Researcher: How does an antibody grip a site that mixes exposed aromatic rings, opposite charges and a glycine-rich loop offering mostly backbone? That is the problem posed by this Apple domain-containing protein from Aspergillus.

The target: MLFTTSLLHLAAIFCSLTLATASADCLSELTYNEFASFNGAPITFKYGLLNATACGQYCERVKGCQAWSYVEGGGECDLYSSPALSTTVIHQFAHGRCSDSPVEQN

The starting antibody Fv: VH: DVHLQESGPGLVKPSQSLSLTCYVTGYSITSGFILTWIRQFPGNKLEWMGYIDLLGDPLYNPSLKNRISITRDTSKNQFFLKLNSVTAEDTASYYCAAILGRYGHGMDYWGQGTTLTVSS VL: QIVLTQSPAIMSASPGEKVTLTCSASSTINSYFFYWYQQKPGSSPKLWIYSASNLASGVPARFSGSGSGTSYSLTISSLEAEDGASYFCHQLSYGLETFGGGTKLEIK

The predicted pose of the binder on its target:
Amino acid sequence: MLFTTSLLHLAAIFCSLTLATASADCLSELTYNEFASFNGAPITFKYGLLNATACGQYCERVKGCQAWSYVEGGGECDLYSSPALSTTVIHQFAHGRCSDSPVEQN
Amino acid sequence: DVHLQESGPGLVKPSQSLSLTCYVTGYSITSGFILTWIRQFPGNKLEWMGYIDLLGDPLYNPSLKNRISITRDTSKNQFFLKLNSVTAEDTASYYCAAILGRYGHGMDYWGQGTTLTVSS
Amino acid sequence: QIVLTQSPAIMSASPGEKVTLTCSASSTINSYFFYWYQQKPGSSPKLWIYSASNLASGVPARFSGSGSGTSYSLTISSLEAEDGASYFCHQLSYGLETFGGGTKLEIK
């Protein structure tokens, strides 16, 4: 009886650990007041996002998003499939990129 | 070429729901950026109603938030507007529009519009 | 809510005249998210100017846009008969999209 209960708890723990995939983290490299230039058009965009954090979270939900750019005022969020080529200090912009998940980034 | 066309019942009674369909051709709505509903009242005033994004998540005009639903059917390449509890003040021409990013967040393409009258 | 005010509501002018349409915002907006639409009777609006100063494709070079903050304008350097239409300003600020009431430009 006690062994079966312990095995179920261990199985649940292992099941949680084996089911846990690292979420894409697109917020760990968030940078304010910086414009990022990219090689090509965004894979998608939207507007009306209240802050840069929301843009990074949107990138986490969109397949293939590896980097993002946010513009204050209208709350524009542009999503990209590759990292930025360069950056320049400009007020009202923010950007970030996704850290590695268990799946290769490149 | 991208083309949008609205379709709806033309007439709705007060307290009922209006439902509109936007038919999209020449463009896949799963490749799109932003799909939008706008209405124009008698007297020509325009009101943005809301949009639906690439993932199918809407953003609504706060003045309509408790009455509005924007959805899509990707297999039919269509998106929809539902507005509940209508009154005569909802009488307007209704447009669907798309933002494809060619002109920033400007609405690149508009349907022809459809008039919807709320009358008993 | 940001209120856009267009004055006058109706304007008349003759071919060849310079025409300036104005749009005032109740608070500062980012001009990157400011637009003008042209609408002819019986037709849907058409994007005319984007990000305050850039002409949409097919818009004649006699049109120009300018402004920042709370004050924006659309100018027609030499009016032509085909320019008779209603012109609407539009802005978006964090999902709070609004249109101006429009200016109807009538050709004398």

Modeller: Every structure and binding effect here is a computational prediction, not a measurement. H: and L: mark the antibody's heavy and light chains, and unprefixed residues are the target's. Numbering is sequential along each chain. Each candidate is built on and compared with the parent, the best design so far.

Researcher: What is your verdict on H:Asp53 to Thr with L:Tyr94 to Leu: help, hindrance or neither?

Modeller: A large predicted hindrance. In the parent, H:Asp53 forms a salt bridge with Lys46, while L:Tyr94 lies against Leu50 and hydrogen-bonds to the Gly73 backbone. The candidate cannot be placed reliably, and the two effects cannot be separated.

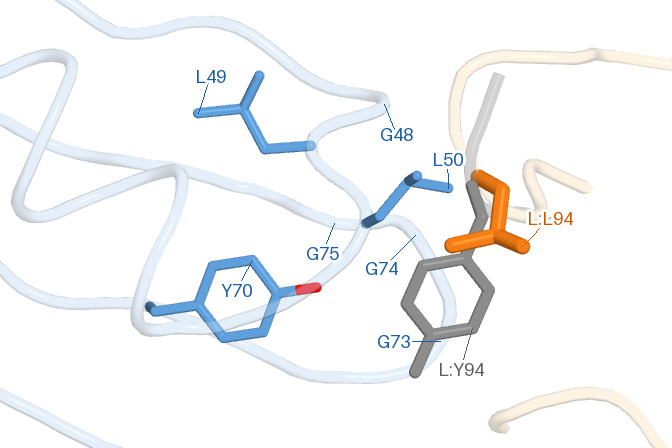
L:Tyr94 to Leu, old side chain gray and new orange, with the target's Leu50 and Gly73 in blue. Here and below, any dashes link polar atoms that lie close in one sampled model; the text follows the consensus of the predictions, so the two can differ.

Researcher: Is H:Thr36 to Tyr with H:Leu55 to Trp bad news?

Modeller: Yes, predicted binding suffers greatly. H:Thr36 has no lasting contact, but H:Leu55 nestles against Tyr58, Arg61 and Val62, at the target's helix. Added bulk may be responsible, though no dependable pose emerges.

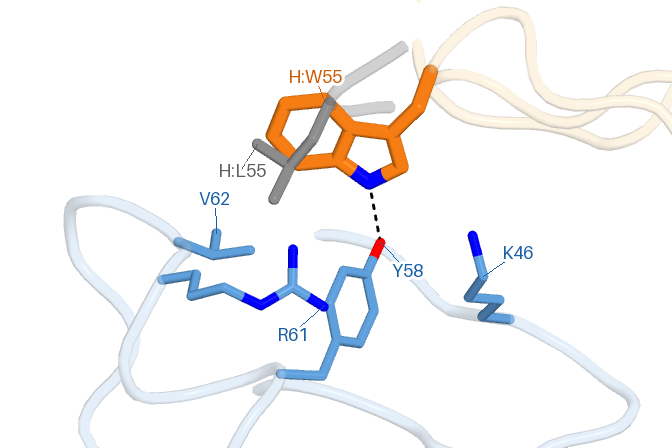
H:Leu55 to Trp beside Tyr58, Arg61 and Val62.

Researcher: Tighter or looser after H:Ile34 to Gly, H:Thr36 to Ile and L:Tyr94 to Arg?

Modeller: Much looser, as modelled, with the pose uncertain. Glycine removes the side chain touching Phe45 and Lys46, and arginine puts a flexible, charged group where a ring meets Leu50.

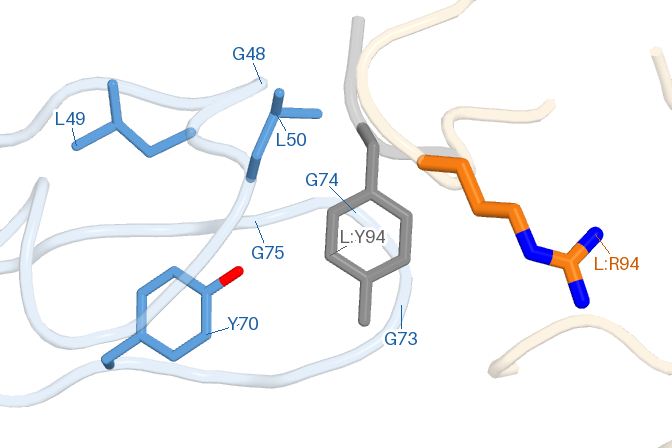
L:Tyr94 to Arg near Leu50 and Gly73.

Researcher: Does H:Phe33 to Ser with L:Phe33 to Trp help or hinder?

Modeller: It hinders predicted binding. H:Phe33 only grazes the target, and serine makes no stable contact. L:Trp33 keeps Val71 but loses Gly73, and L:Asn30 and L:Tyr94 lose hydrogen bonds to that loop, suggesting the larger ring disturbs the fit.

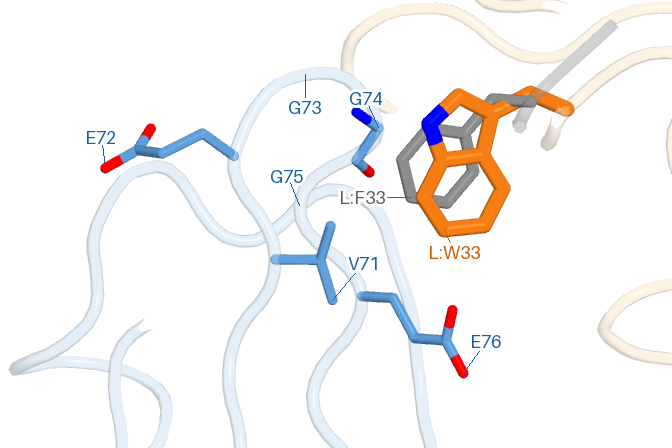
L:Phe33 to Trp beside Val71, Gly73 and Glu76.

Researcher: Is H:Asp53 to Ser bad news?

Modeller: Yes, computed binding suffers. Short, neutral serine gives up the Lys46 salt bridge, and H:Leu55 and H:Asp57 both lose Arg61. The aspartate probably helps position this whole CDR-H2 loop.

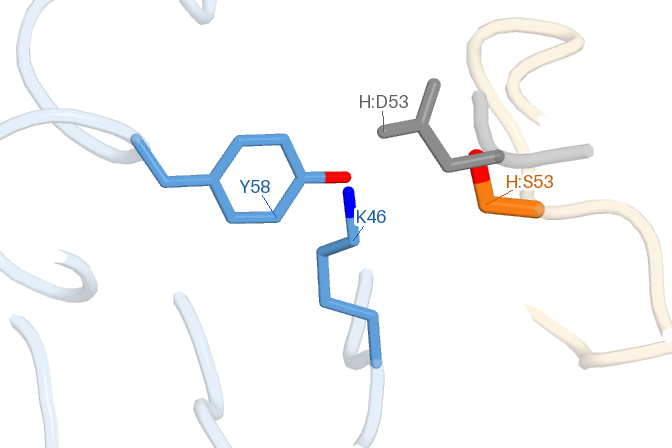
H:Asp53 to Ser near Lys46 and Tyr58.

Researcher: Tighter or looser with H:Phe33 to Leu, H:Asp57 to Trp and H:His105 to Trp?

Modeller: Far looser, by prediction. H:Leu33 stays off the target. H:Trp105 retains the Glu76 hydrogen bond and adds packing from Phe45 to Tyr47, while H:Trp57 trades the Arg61 salt bridge for packing. Neighbours lose contacts, so the large rings may displace better interactions.

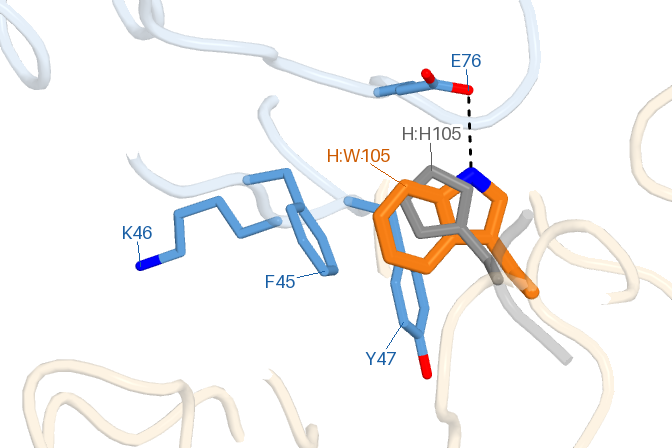
H:His105 to Trp beside Phe45, Tyr47 and Glu76.

Researcher: Your verdict on L:Ser93 to His: help or hindrance?

Modeller: Neither, really, in the prediction, so the parent stays. Serine skims the glycine loop, whereas histidine hydrogen-bonds to the Gly73 backbone. H:Tyr103 gains a bond to Tyr80, but H:Leu55 loses Arg61, perhaps cancelling the gains.

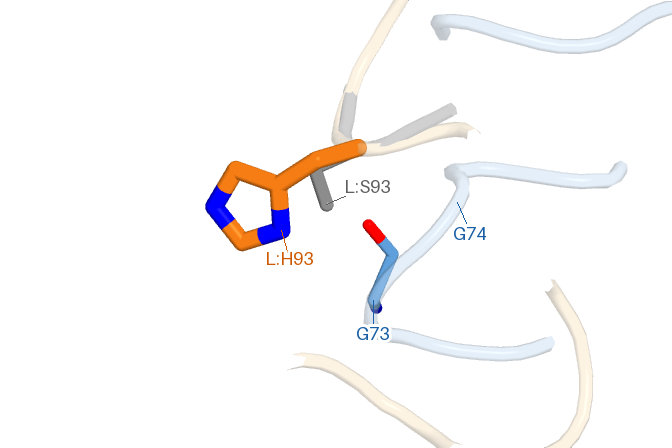
L:Ser93 to His beside Gly73 and Gly74.

Researcher: Is H:Gly101 to Lys with L:Leu92 to Val bad news?

Modeller: No, good news: predicted binding rises, and this becomes the parent. Where glycine only brushes Phe45, the long lysine reaches Pro42. The smaller valine keeps Tyr47 and releases Gly74, while L:Tyr32 settles against Glu76. Either mutation could be responsible.

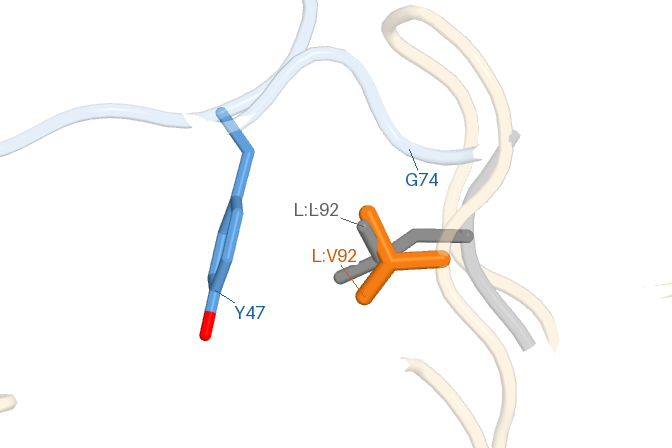
L:Leu92 to Val near Tyr47 and Gly74.

Researcher: Tighter or looser after L:Ser93 to Leu and L:Tyr94 to Asn?

Modeller: Much looser, as computed. Leucine remains as peripheral as serine. Asparagine loses tyrosine's Leu50 packing and its backbone bonds to Gly73 and Gly74, suggesting the ring holds the two loops together.

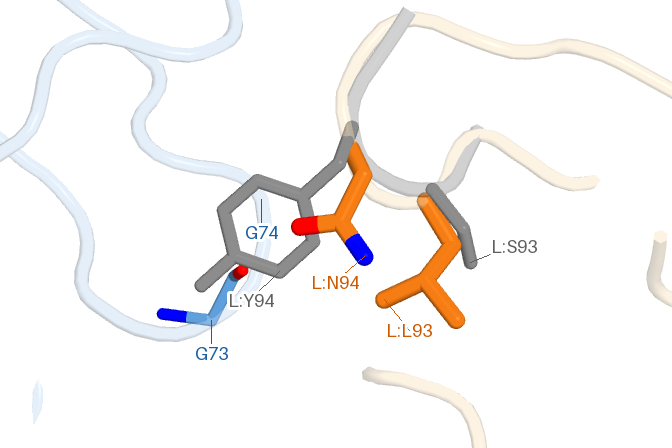
L:Tyr94 to Asn and L:Ser93 to Leu near Gly73 and Gly74, with the parent overlaid on the new pose.

Researcher: Is H:Leu55 to Phe a help or a hindrance?

Modeller: A large hindrance to predicted binding. Phenylalanine keeps Tyr58 and Val62 but loses Arg61, and the H:Asp57 salt bridge goes too. Both side chains are hydrophobic, so shape probably matters here.

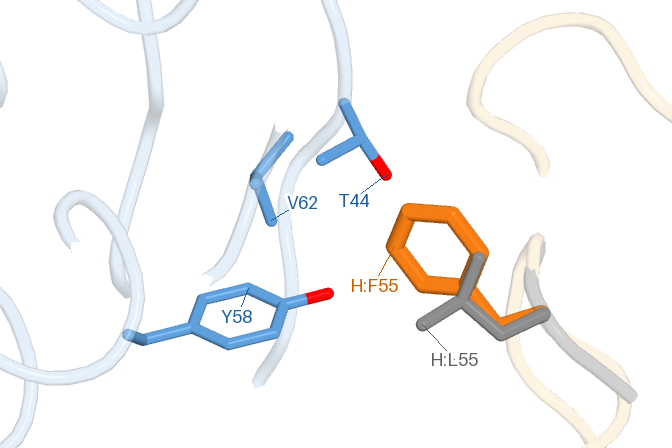
H:Leu55 to Phe near Tyr58 and Val62, with the parent overlaid on the new pose.

Researcher: Are L:Tyr32 to Val, L:Phe33 to Leu and L:Tyr35 to Leu bad news together?

Modeller: Yes, modelled binding falls sharply. Val71 stays covered, but valine cannot hydrogen-bond to Glu76, L:Leu33 loses most of the ring's contacts, and L:Leu35 loses a faint touch on Tyr47. Flat rings may cover this surface better.

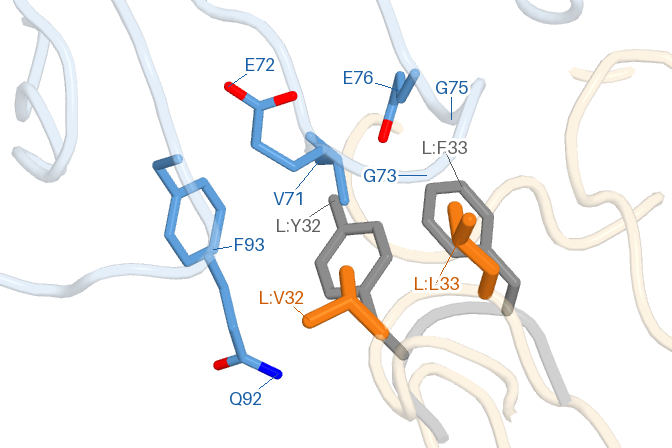
L:Phe33 to Leu and L:Tyr32 to Val near Val71 and Glu76.

Researcher: Tighter or looser with H:Gly32 to Asp, L:Phe33 to Trp and L:Tyr35 to Phe?

Modeller: Far looser is the prediction. Tryptophan keeps the packing and bonds to the Glu72 backbone, but H:Asp32 loses glycine's backbone bond to Thr44. L:Phe35 makes no lasting contact, and L:Tyr32 lets go of Glu76. New H:Tyr103 bonds apparently cannot compensate.

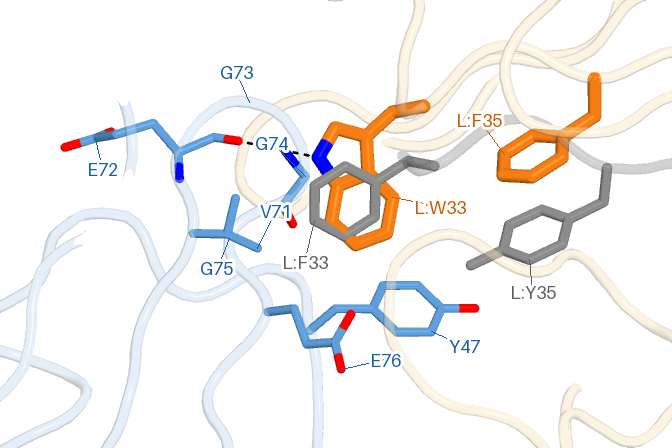
L:Phe33 to Trp and L:Tyr35 to Phe near Tyr47, Glu72 and Glu76.

Researcher: Your verdict on H:Gly32 to Arg, L:Val92 to Thr and L:Tyr94 to Ile?

Modeller: A major predicted hindrance. Arginine still touches Thr44, threonine Tyr47 and isoleucine Leu50. However, hydrogen bonds to Thr44 and the glycine loop disappear, as does L:Tyr32's to Glu76. Packing alone seems insufficient.

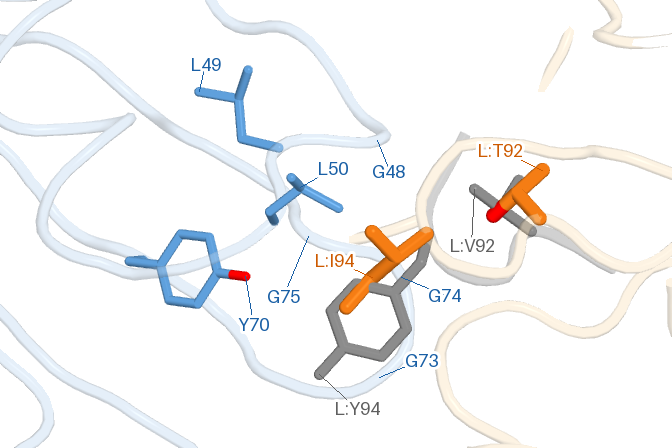
L:Tyr94 to Ile and L:Val92 to Thr with Leu50, Gly73 and Gly74.

Researcher: Is H:Asp53 to Met bad news?

Modeller: Yes, expected binding drops steeply. Methionine touches Lys46 but cannot pair with its charge. H:Tyr51 loses its Tyr47 backbone bond, and the Arg61 contacts vanish, as with serine. Both replacements point to a need for the carboxylate.

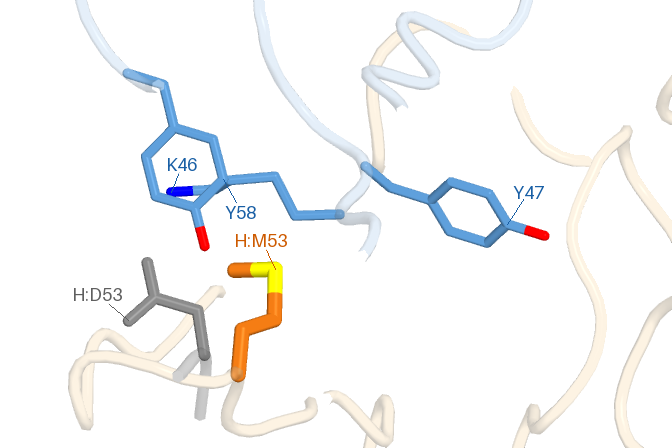
H:Asp53 to Met beside Lys46, Tyr47 and Tyr58.

Researcher: Tighter or looser after H:Gly32 to Asn, H:Leu55 to Arg and L:Tyr32 to Val?

Modeller: Much looser, as modelled. Asparagine bonds to Pro42 instead of Thr44, and valine abandons Val71 and Glu76. H:Arg55 keeps Tyr58 and Val62 but loses Arg61, possibly through charge repulsion, and the H:Asp57 salt bridge breaks.

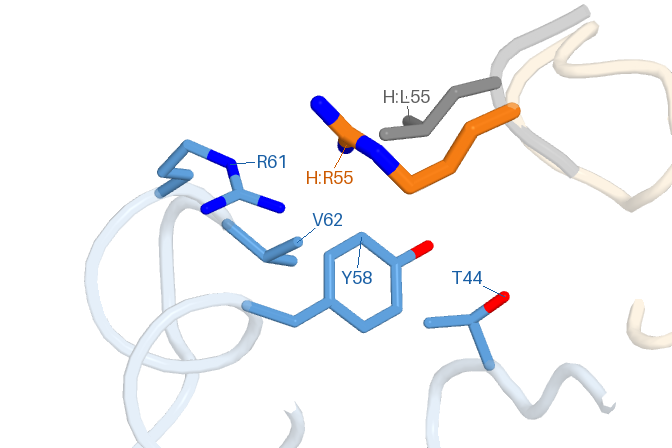
H:Leu55 to Arg near Tyr58, Arg61 and Val62, with the parent overlaid on the new pose.

Researcher: Does H:Ile34 to Leu help or hinder?

Modeller: It helps predicted binding and is carried forward. Leucine keeps Phe45 and Lys46 and adds Tyr47. Meanwhile H:Leu54 reaches Val62, and H:Lys101 forms a salt bridge with Asp78. Moving the side chain's branch point plausibly improves the seating on this strand.

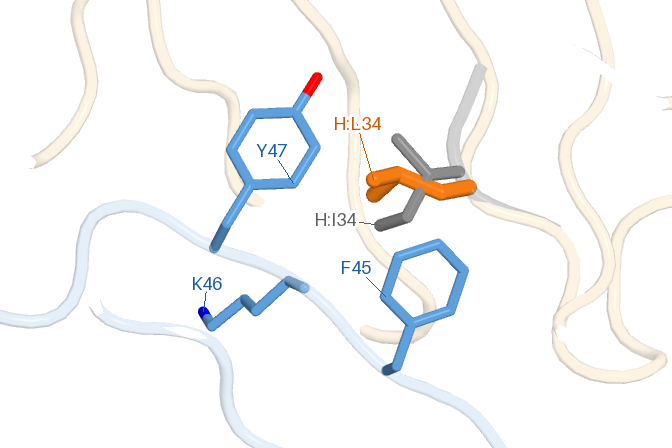
H:Ile34 to Leu beside Phe45, Lys46 and Tyr47.

Researcher: Are H:Phe33 to Gln, H:Ile99 to Val and H:Gly106 to Leu bad news?

Modeller: No, computed binding rises, and all three are kept. H:Gln33, like its predecessor, has no stable contact. H:Val99 keeps Phe45, and H:Leu106 newly covers it, although H:Leu34 loses it. L:Phe33 gains Tyr47. Hydrophobic cover for Phe45 may explain the gain, but no mutation is isolated.

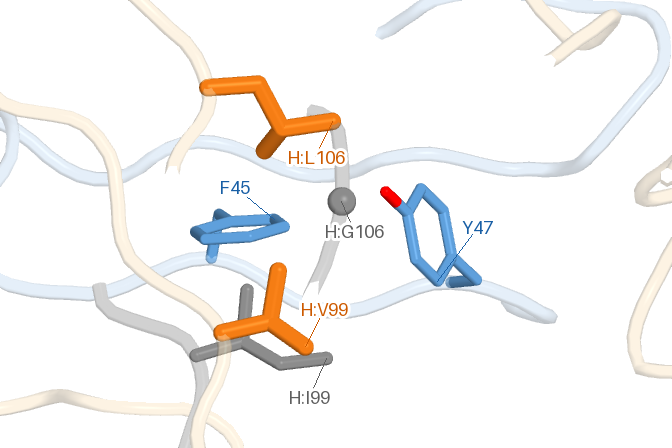
H:Ile99 to Val and H:Gly106 to Leu near Phe45 and Tyr47.

Researcher: Which design is best overall?

Modeller: That candidate, predicted to bind far better than the start. It carries H:Gln33, H:Leu34, H:Val99, H:Lys101, H:Leu106 and L:Val92.

Its sequence: VH: DVHLQESGPGLVKPSQSLSLTCYVTGYSITSGQLLTWIRQFPGNKLEWMGYIDLLGDPLYNPSLKNRISITRDTSKNQFFLKLNSVTAEDTASYYCAAVLKRYGHLMDYWGQGTTLTVSS VL: QIVLTQSPAIMSASPGEKVTLTCSASSTINSYFFYWYQQKPGSSPKLWIYSASNLASGVPARFSGSGSGTSYSLTISSLEAEDGASYFCHQVSYGLETFGGGTKLEIK

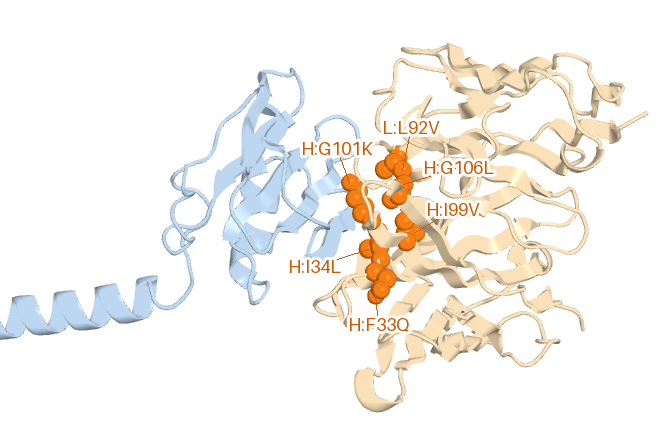
The final complex, target pale blue and binder pale orange, with side chains that differ from the start as orange spheres.

Researcher: What does this target want from a binder?

Modeller: The predictions favor aliphatic side chains around Phe45 and Tyr47, from H:Leu34, H:Val99, H:Leu106 and L:Val92, with H:Leu55 against the helix. They favor matched charges: H:Asp53 with Lys46, H:Asp57 with Arg61, and H:Lys101 with Glu76 and Asp78. Around the glycine loop, they prefer the rings of L:Tyr32, L:Phe33 and L:Tyr94, with hydrogen bonds to Glu76 and the loop's backbone.

The clearest things to avoid are a neutral replacement for H:Asp53 and an aromatic ring in place of H:Leu55. Replacing H:Gly32 or those light-chain rings also looks unfavorable, though that evidence comes only from combined mutations.